Scientist: The target is the transcriptional regulator HTH-type FeoC domain-containing protein from an unclassified Agarivorans: MILQALKEYIEANPGVMLSQLANHFSLSDDAALAMLQPWVKRHRLRLVKLGSCSGGCGCGVSEEQWQLYWQNESQIGVTC

The starting antibody Fv, numbered sequentially along each of its heavy (HC) and light (LC) chains, is: VH: EVQLVESGGGLVQPGGSLRLSCAASGFTFSDYLMHWVRQAPGKGLEWVASIFIPEGNTYYADSVKGRFTISADTSKNTAYLQMNSLRAEDTAVYYCARSPFYDDSDYRWYWGQGTLVTVSS VL: DIQMTQSPSSLSASVGDRVTITCRASQSIGDYVAWYQQKPGKAPKLLIYSASNLESGVPSRFSGSRSGTDFTLTISSLQPEDFATYYCQQYYRIITTFGQGTKVEIK

Colleague: All structures and effects here come from computational prediction, not measurement, and real binding may differ.

Scientist: What does HC Y102F do in CDR-H3?

Colleague: The tyrosine rests against the target's L3, P38 and W39; residues without a chain label are always the target's. Predicted affinity is essentially unchanged, so the starting design remains the current lead. Phenylalanine trades P38 for R42, and the hydroxyl seems dispensable in this pose.

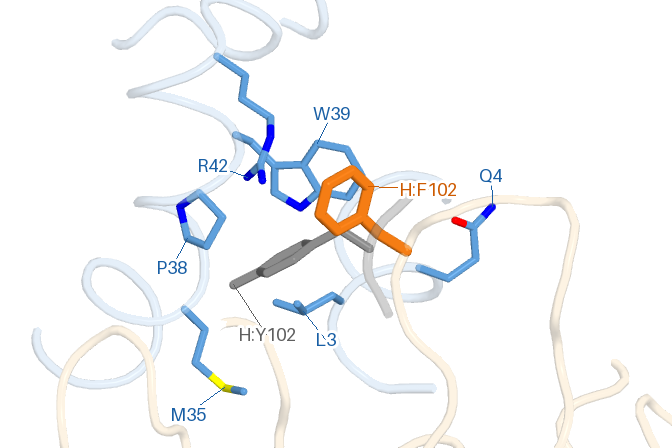
HC Y102F, with the old side chain gray, the new one orange, and target residues including L3, W39 and R42 blue. Dashes in these pictures mark polar contacts in a single prediction; some don't hold up in repeat predictions, and the text doesn't count them.

Scientist: And HC Y102W with LC R93Q and I94P in CDR-L3?

Colleague: HC Y102 has those same contacts, LC R93 touches F25 and hydrogen-bonds to S26 and the H24 backbone, and LC I94 meets I2 and M35. Again, predicted affinity holds steady. Tryptophan also swaps P38 for R42, glutamine keeps only the H24 bond, and proline touches L27. Gains and losses may cancel.

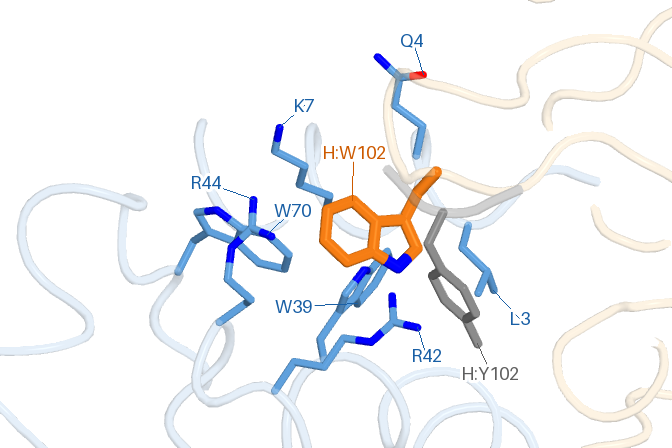
HC Y102W near L3, W39 and R42.

Scientist: What about LC I94L alone, at that contact with I2 and M35?

Colleague: Predicted affinity increases, making this the current lead. Leucine keeps both contacts and adds L27, so its shape probably suits this hydrophobic patch better in this pose.

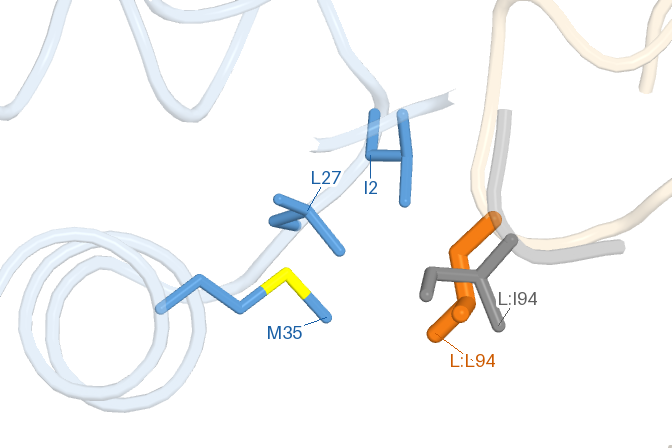
LC I94L with I2, L27 and M35.

Scientist: The next step combines HC E55I, HC F101V and LC R93T.

Colleague: HC E55, in CDR-H2, touches A34 and Q37 and forms a salt bridge with K41. HC F101 grazes M1, and LC R93 spans H24 to S26. The combination is predicted to destabilize the complex and is dropped. Isoleucine meets D30, A31 and A34, valine meets I2, and threonine retains only F25. Losing the salt bridge and hydrogen bonds may outweigh the new packing.

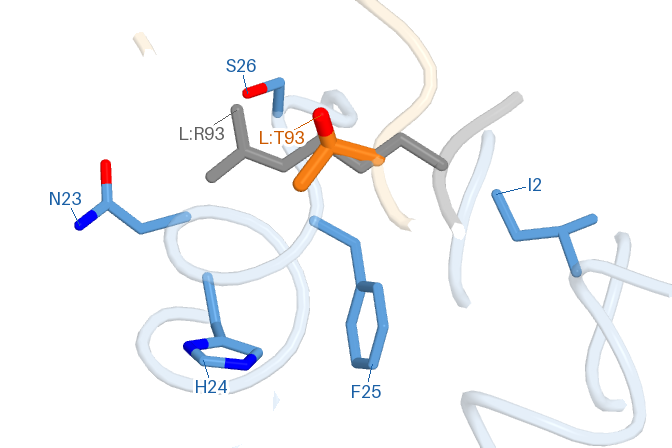
LC R93T beside H24, F25 and S26.

Scientist: How does LC Y92E fare?

Colleague: The tyrosine lies against A5, H24 and F25 and hydrogen-bonds to H24. With glutamate, predicted affinity decreases. Only the F25 contact survives, suggesting that this surface favors a broad ring over a charged side chain.

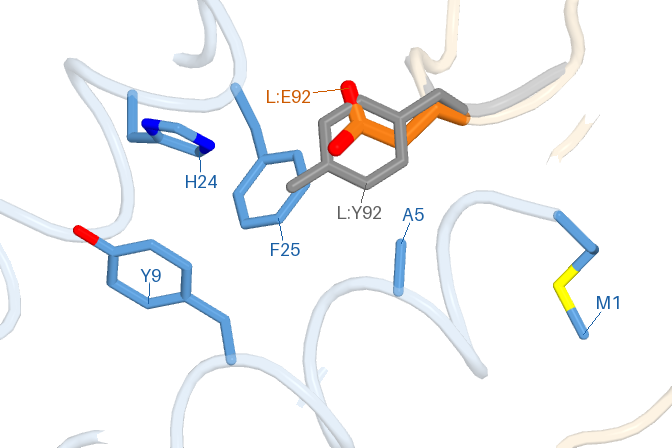
LC Y92E with A5, H24 and F25.

Scientist: What happens with HC F52S, LC Y91I and LC L94K?

Colleague: HC F52 covers L3, A34, M35 and P38, LC Y91 makes backbone hydrogen bonds with M1 and I2, and LC L94 touches I2, L27 and M35. Predicted affinity decreases sharply, and the antibody cannot be placed reliably. Replacing two hydrophobic partners of M35 with polar ones is a plausible cause, though no edit is isolated.

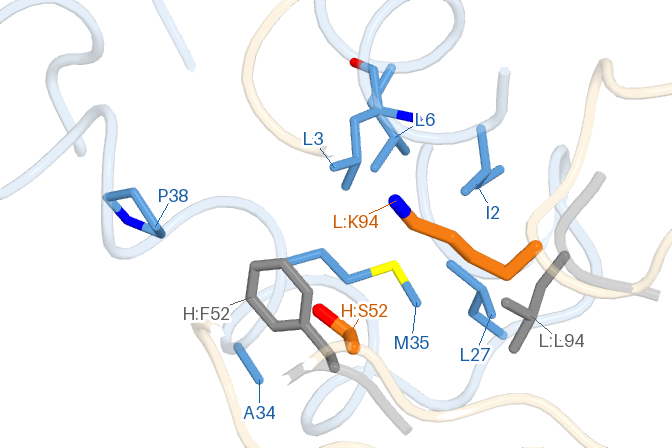
HC F52S and LC L94K overlaid on the earlier pose, near I2, L27, M35 and P38.

Scientist: And HC Y59A, F101L and Y102W?

Colleague: HC Y59 contacts A31 and M35, HC F101 grazes M1, and HC Y102 meets L3, P38 and W39. This step is predicted to destabilize the complex. Alanine has no lasting contact, leucine brushes M1 and Q4, and tryptophan adds R42. Removing the HC Y59 ring may cost more than the additions return.

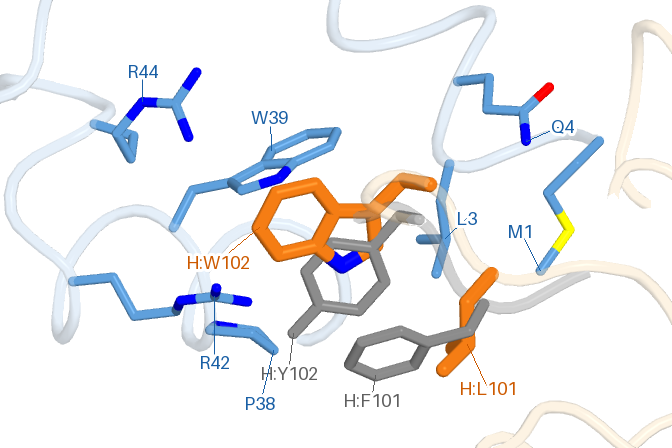
HC Y102W and F101L near M1, L3, W39 and R42.

Scientist: What about HC N57S and LC I95L, with the reversion LC L94I?

Colleague: HC N57 just reaches A34, LC I95 has no persistent contact, and LC L94 sits on I2, L27 and M35. Together the edits are predicted to stabilize the complex, and all enter the current lead. Serine skims S28 and A31, LC I94 touches M1 and L27, and LC L95 stays unengaged. The pose shifts, bringing HC P100 and HC Y107 onto I2, which may matter more than any single side chain.

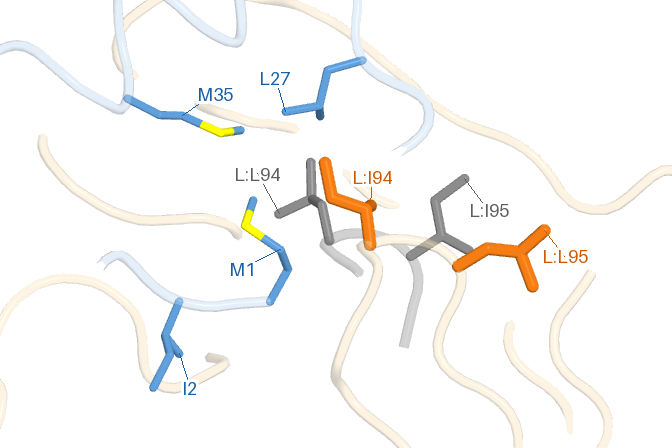
LC L94I and I95L with M1, I2, L27 and M35.

Scientist: What does HC F101V do by itself?

Colleague: In the shifted pose, phenylalanine nestles against I2, L3 and M35, with a backbone hydrogen bond to L3. The edit decreases predicted affinity. Valine only brushes M1, L3 and M35, and several other binder residues lose I2, so it probably underfills the site in this setting.

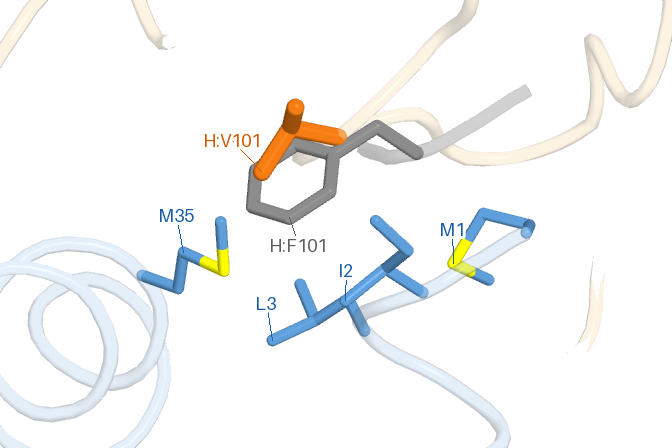
HC F101V among M1, I2, L3 and M35.

Scientist: Suppose HC F101V comes with HC Y107D and LC R93T?

Colleague: HC F101 starts as just described, HC Y107 touches I2 and Q4, and LC R93 contacts F25 and bonds to the H24 backbone. Here predicted affinity increases, and this becomes the current lead. Valine packs against I2 and M35, aspartate against M1, and threonine against F25. New hydrogen bonds join HC S57 to S28, HC Y59 to the S28 backbone, and HC Y102 to the A34 backbone. These may explain the gain, and valine's effect evidently depends on the accompanying edits.

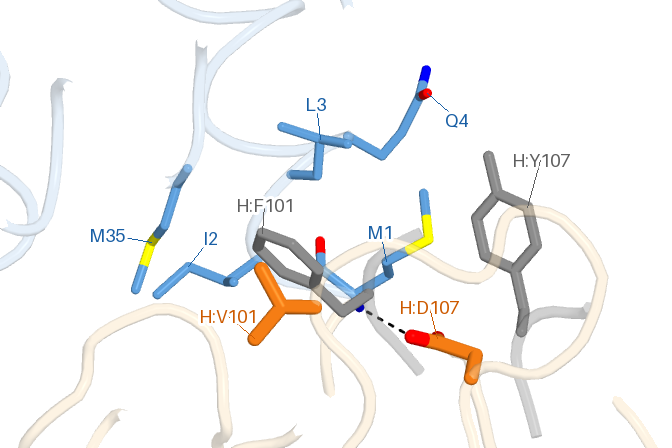
HC F101V and Y107D near M1, I2, Q4 and M35.

Scientist: How about LC Y32M, I94R and L95I?

Colleague: LC Y32, in CDR-L1, touches M1 and A5 and hydrogen-bonds to E8 and the A5 backbone. LC I94 bonds backbone to backbone with F25 and contacts S26 and L27, while LC L95 meets S26. The set is predicted to destabilize the complex greatly. Arginine and isoleucine preserve their positions' contacts, but methionine keeps only M1, making the lost tyrosine bonds a likely contributor.

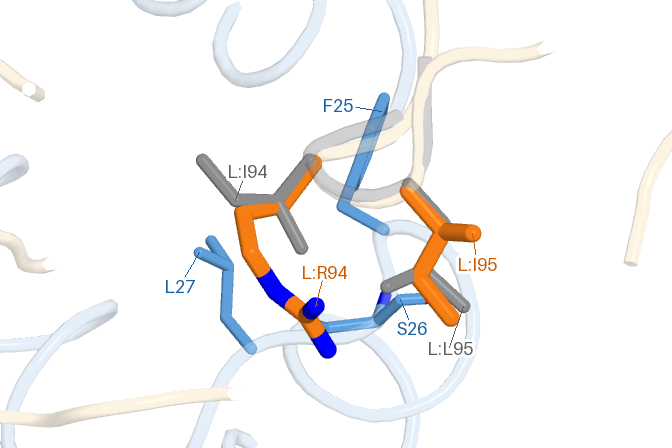
LC I94R and L95I along F25, S26 and L27.

Scientist: And LC Y92W, where tyrosine meets A5, H24 and F25?

Colleague: Predicted affinity decreases. Tryptophan keeps all three partners and the H24 hydrogen bond, so the contacts do not explain the decline.

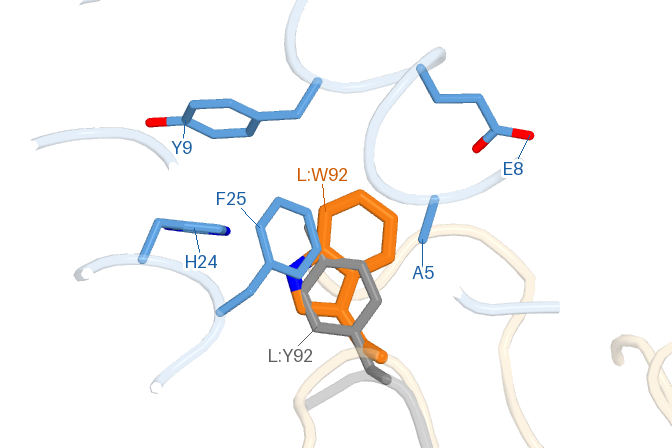
LC Y92W beside A5, H24 and F25.

Scientist: What follows from HC S57K, HC Y102V and LC Y92D?

Colleague: HC S57 bonds to S28, HC Y102 bonds to A34 and touches M35 and P38, and LC Y92 covers A5, H24 and F25. There is a large decrease in predicted affinity, with no dependable pose. Losing two aromatic contacts at once could be responsible.

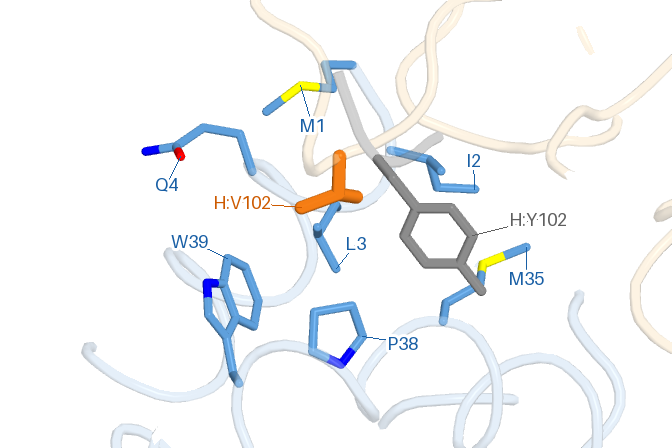
HC Y102V superimposed on the earlier pose, near L3, M35 and P38.

Scientist: What about HC E55Y with LC I94M and L95H?

Colleague: HC E55 touches D30, A31 and A34, despite sharing D30's charge, and the LC pair lines F25 to L27. Predicted affinity decreases steeply. Tyrosine keeps only A34, methionine preserves its position's contacts, histidine hardly reaches S26, and HC S57 loses its S28 bond. Those losses may outweigh any relief from charge repulsion.

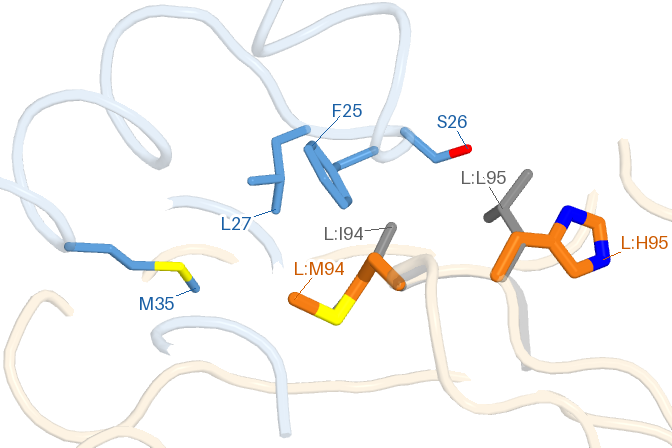
LC I94M and L95H with F25, S26 and L27.

Scientist: And HC Y59F, HC D103Y and LC Y92S?

Colleague: HC Y59 touches L27 and bonds to the S28 backbone, HC D103 grazes M1, and LC Y92 occupies its H24 patch. This step is predicted to destabilize the complex severely, leaving the pose uncertain. Removing two hydrogen-bonding tyrosines is a possible reason.

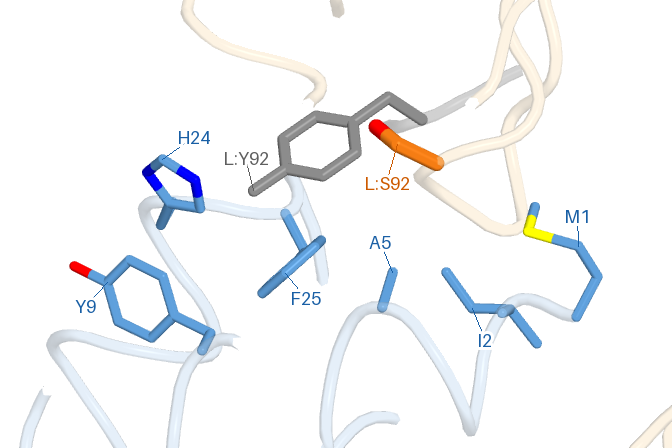
LC Y92S near A5, H24 and F25.

Scientist: How do HC S57Q, HC V101Y and LC Y92L fare?

Colleague: Beforehand, serine bonds to S28, valine meets I2 and M35, and tyrosine covers A5, H24 and F25. Predicted affinity decreases greatly. No trustworthy pose emerges to show why, though every variant replacing LC Y92 fares worse.

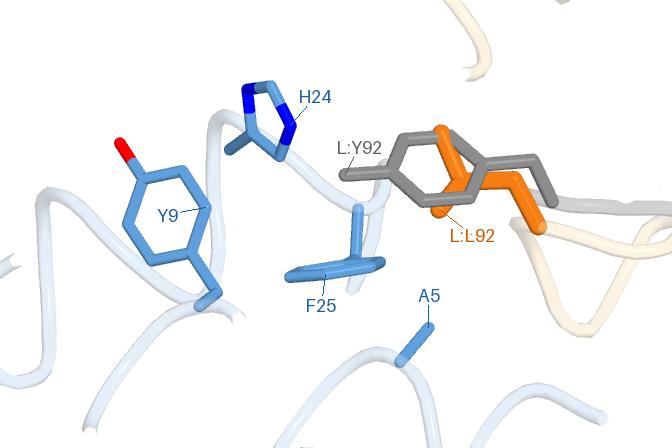
LC Y92L with A5, Y9, H24 and F25.

Scientist: What does HC P100L do?

Colleague: Proline only skims I2, and replacing it is predicted to destabilize the complex. Leucine brushes M1 and I2, so contacts explain little; proline may help shape CDR-H3.

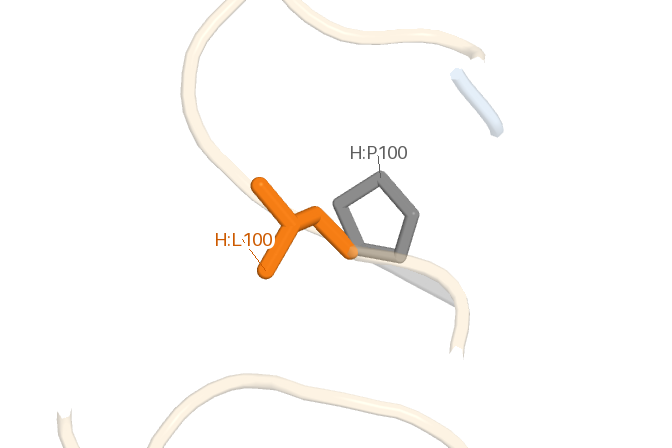
HC P100L, with no target residue close enough to draw.

Scientist: Which design comes out best overall?

Colleague: The current lead, carrying HC N57S, F101V and Y107D plus LC R93T and I95L, with LC I94 restored. Its predicted affinity is far above the starting design's, and its modelled interface is moderately confident. Its sequence is: VH: EVQLVESGGGLVQPGGSLRLSCAASGFTFSDYLMHWVRQAPGKGLEWVASIFIPEGSTYYADSVKGRFTISADTSKNTAYLQMNSLRAEDTAVYYCARSPVYDDSDDRWYWGQGTLVTVSS VL: DIQMTQSPSSLSASVGDRVTITCRASQSIGDYVAWYQQKPGKAPKLLIYSASNLESGVPSRFSGSRSGTDFTLTISSLQPEDFATYYCQQYYTILTTFGQGTKVEIK

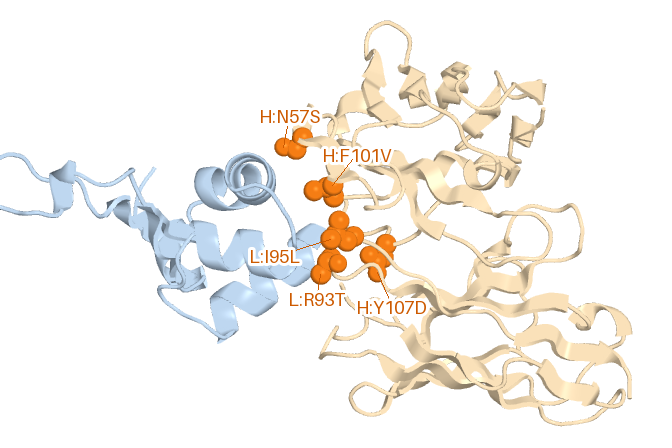
The final complex, with the target pale blue, the binder pale orange and side chains differing from the start as orange spheres.

Scientist: So what does this target want from a binder?

Colleague: The predictions favor tyrosines that both pack and hydrogen-bond: LC Y32 at A5 and E8, LC Y92 at H24 and F25, HC Y59 at L27 and S28, and HC Y102 at A34, M35 and P38. The evidence is clearest for LC Y92, where even tryptophan falls short.

They also favor hydrophobic cover for I2, L27 and M35 from HC F52, HC V101 and LC I94, a small polar HC S57 beside S28, and proline at HC position 100. The valine is favored only alongside HC D107 and LC T93. Designs are predicted to fare worse when they strip out the anchoring rings or put positive charges at LC position 94, although much of that evidence comes from combined edits.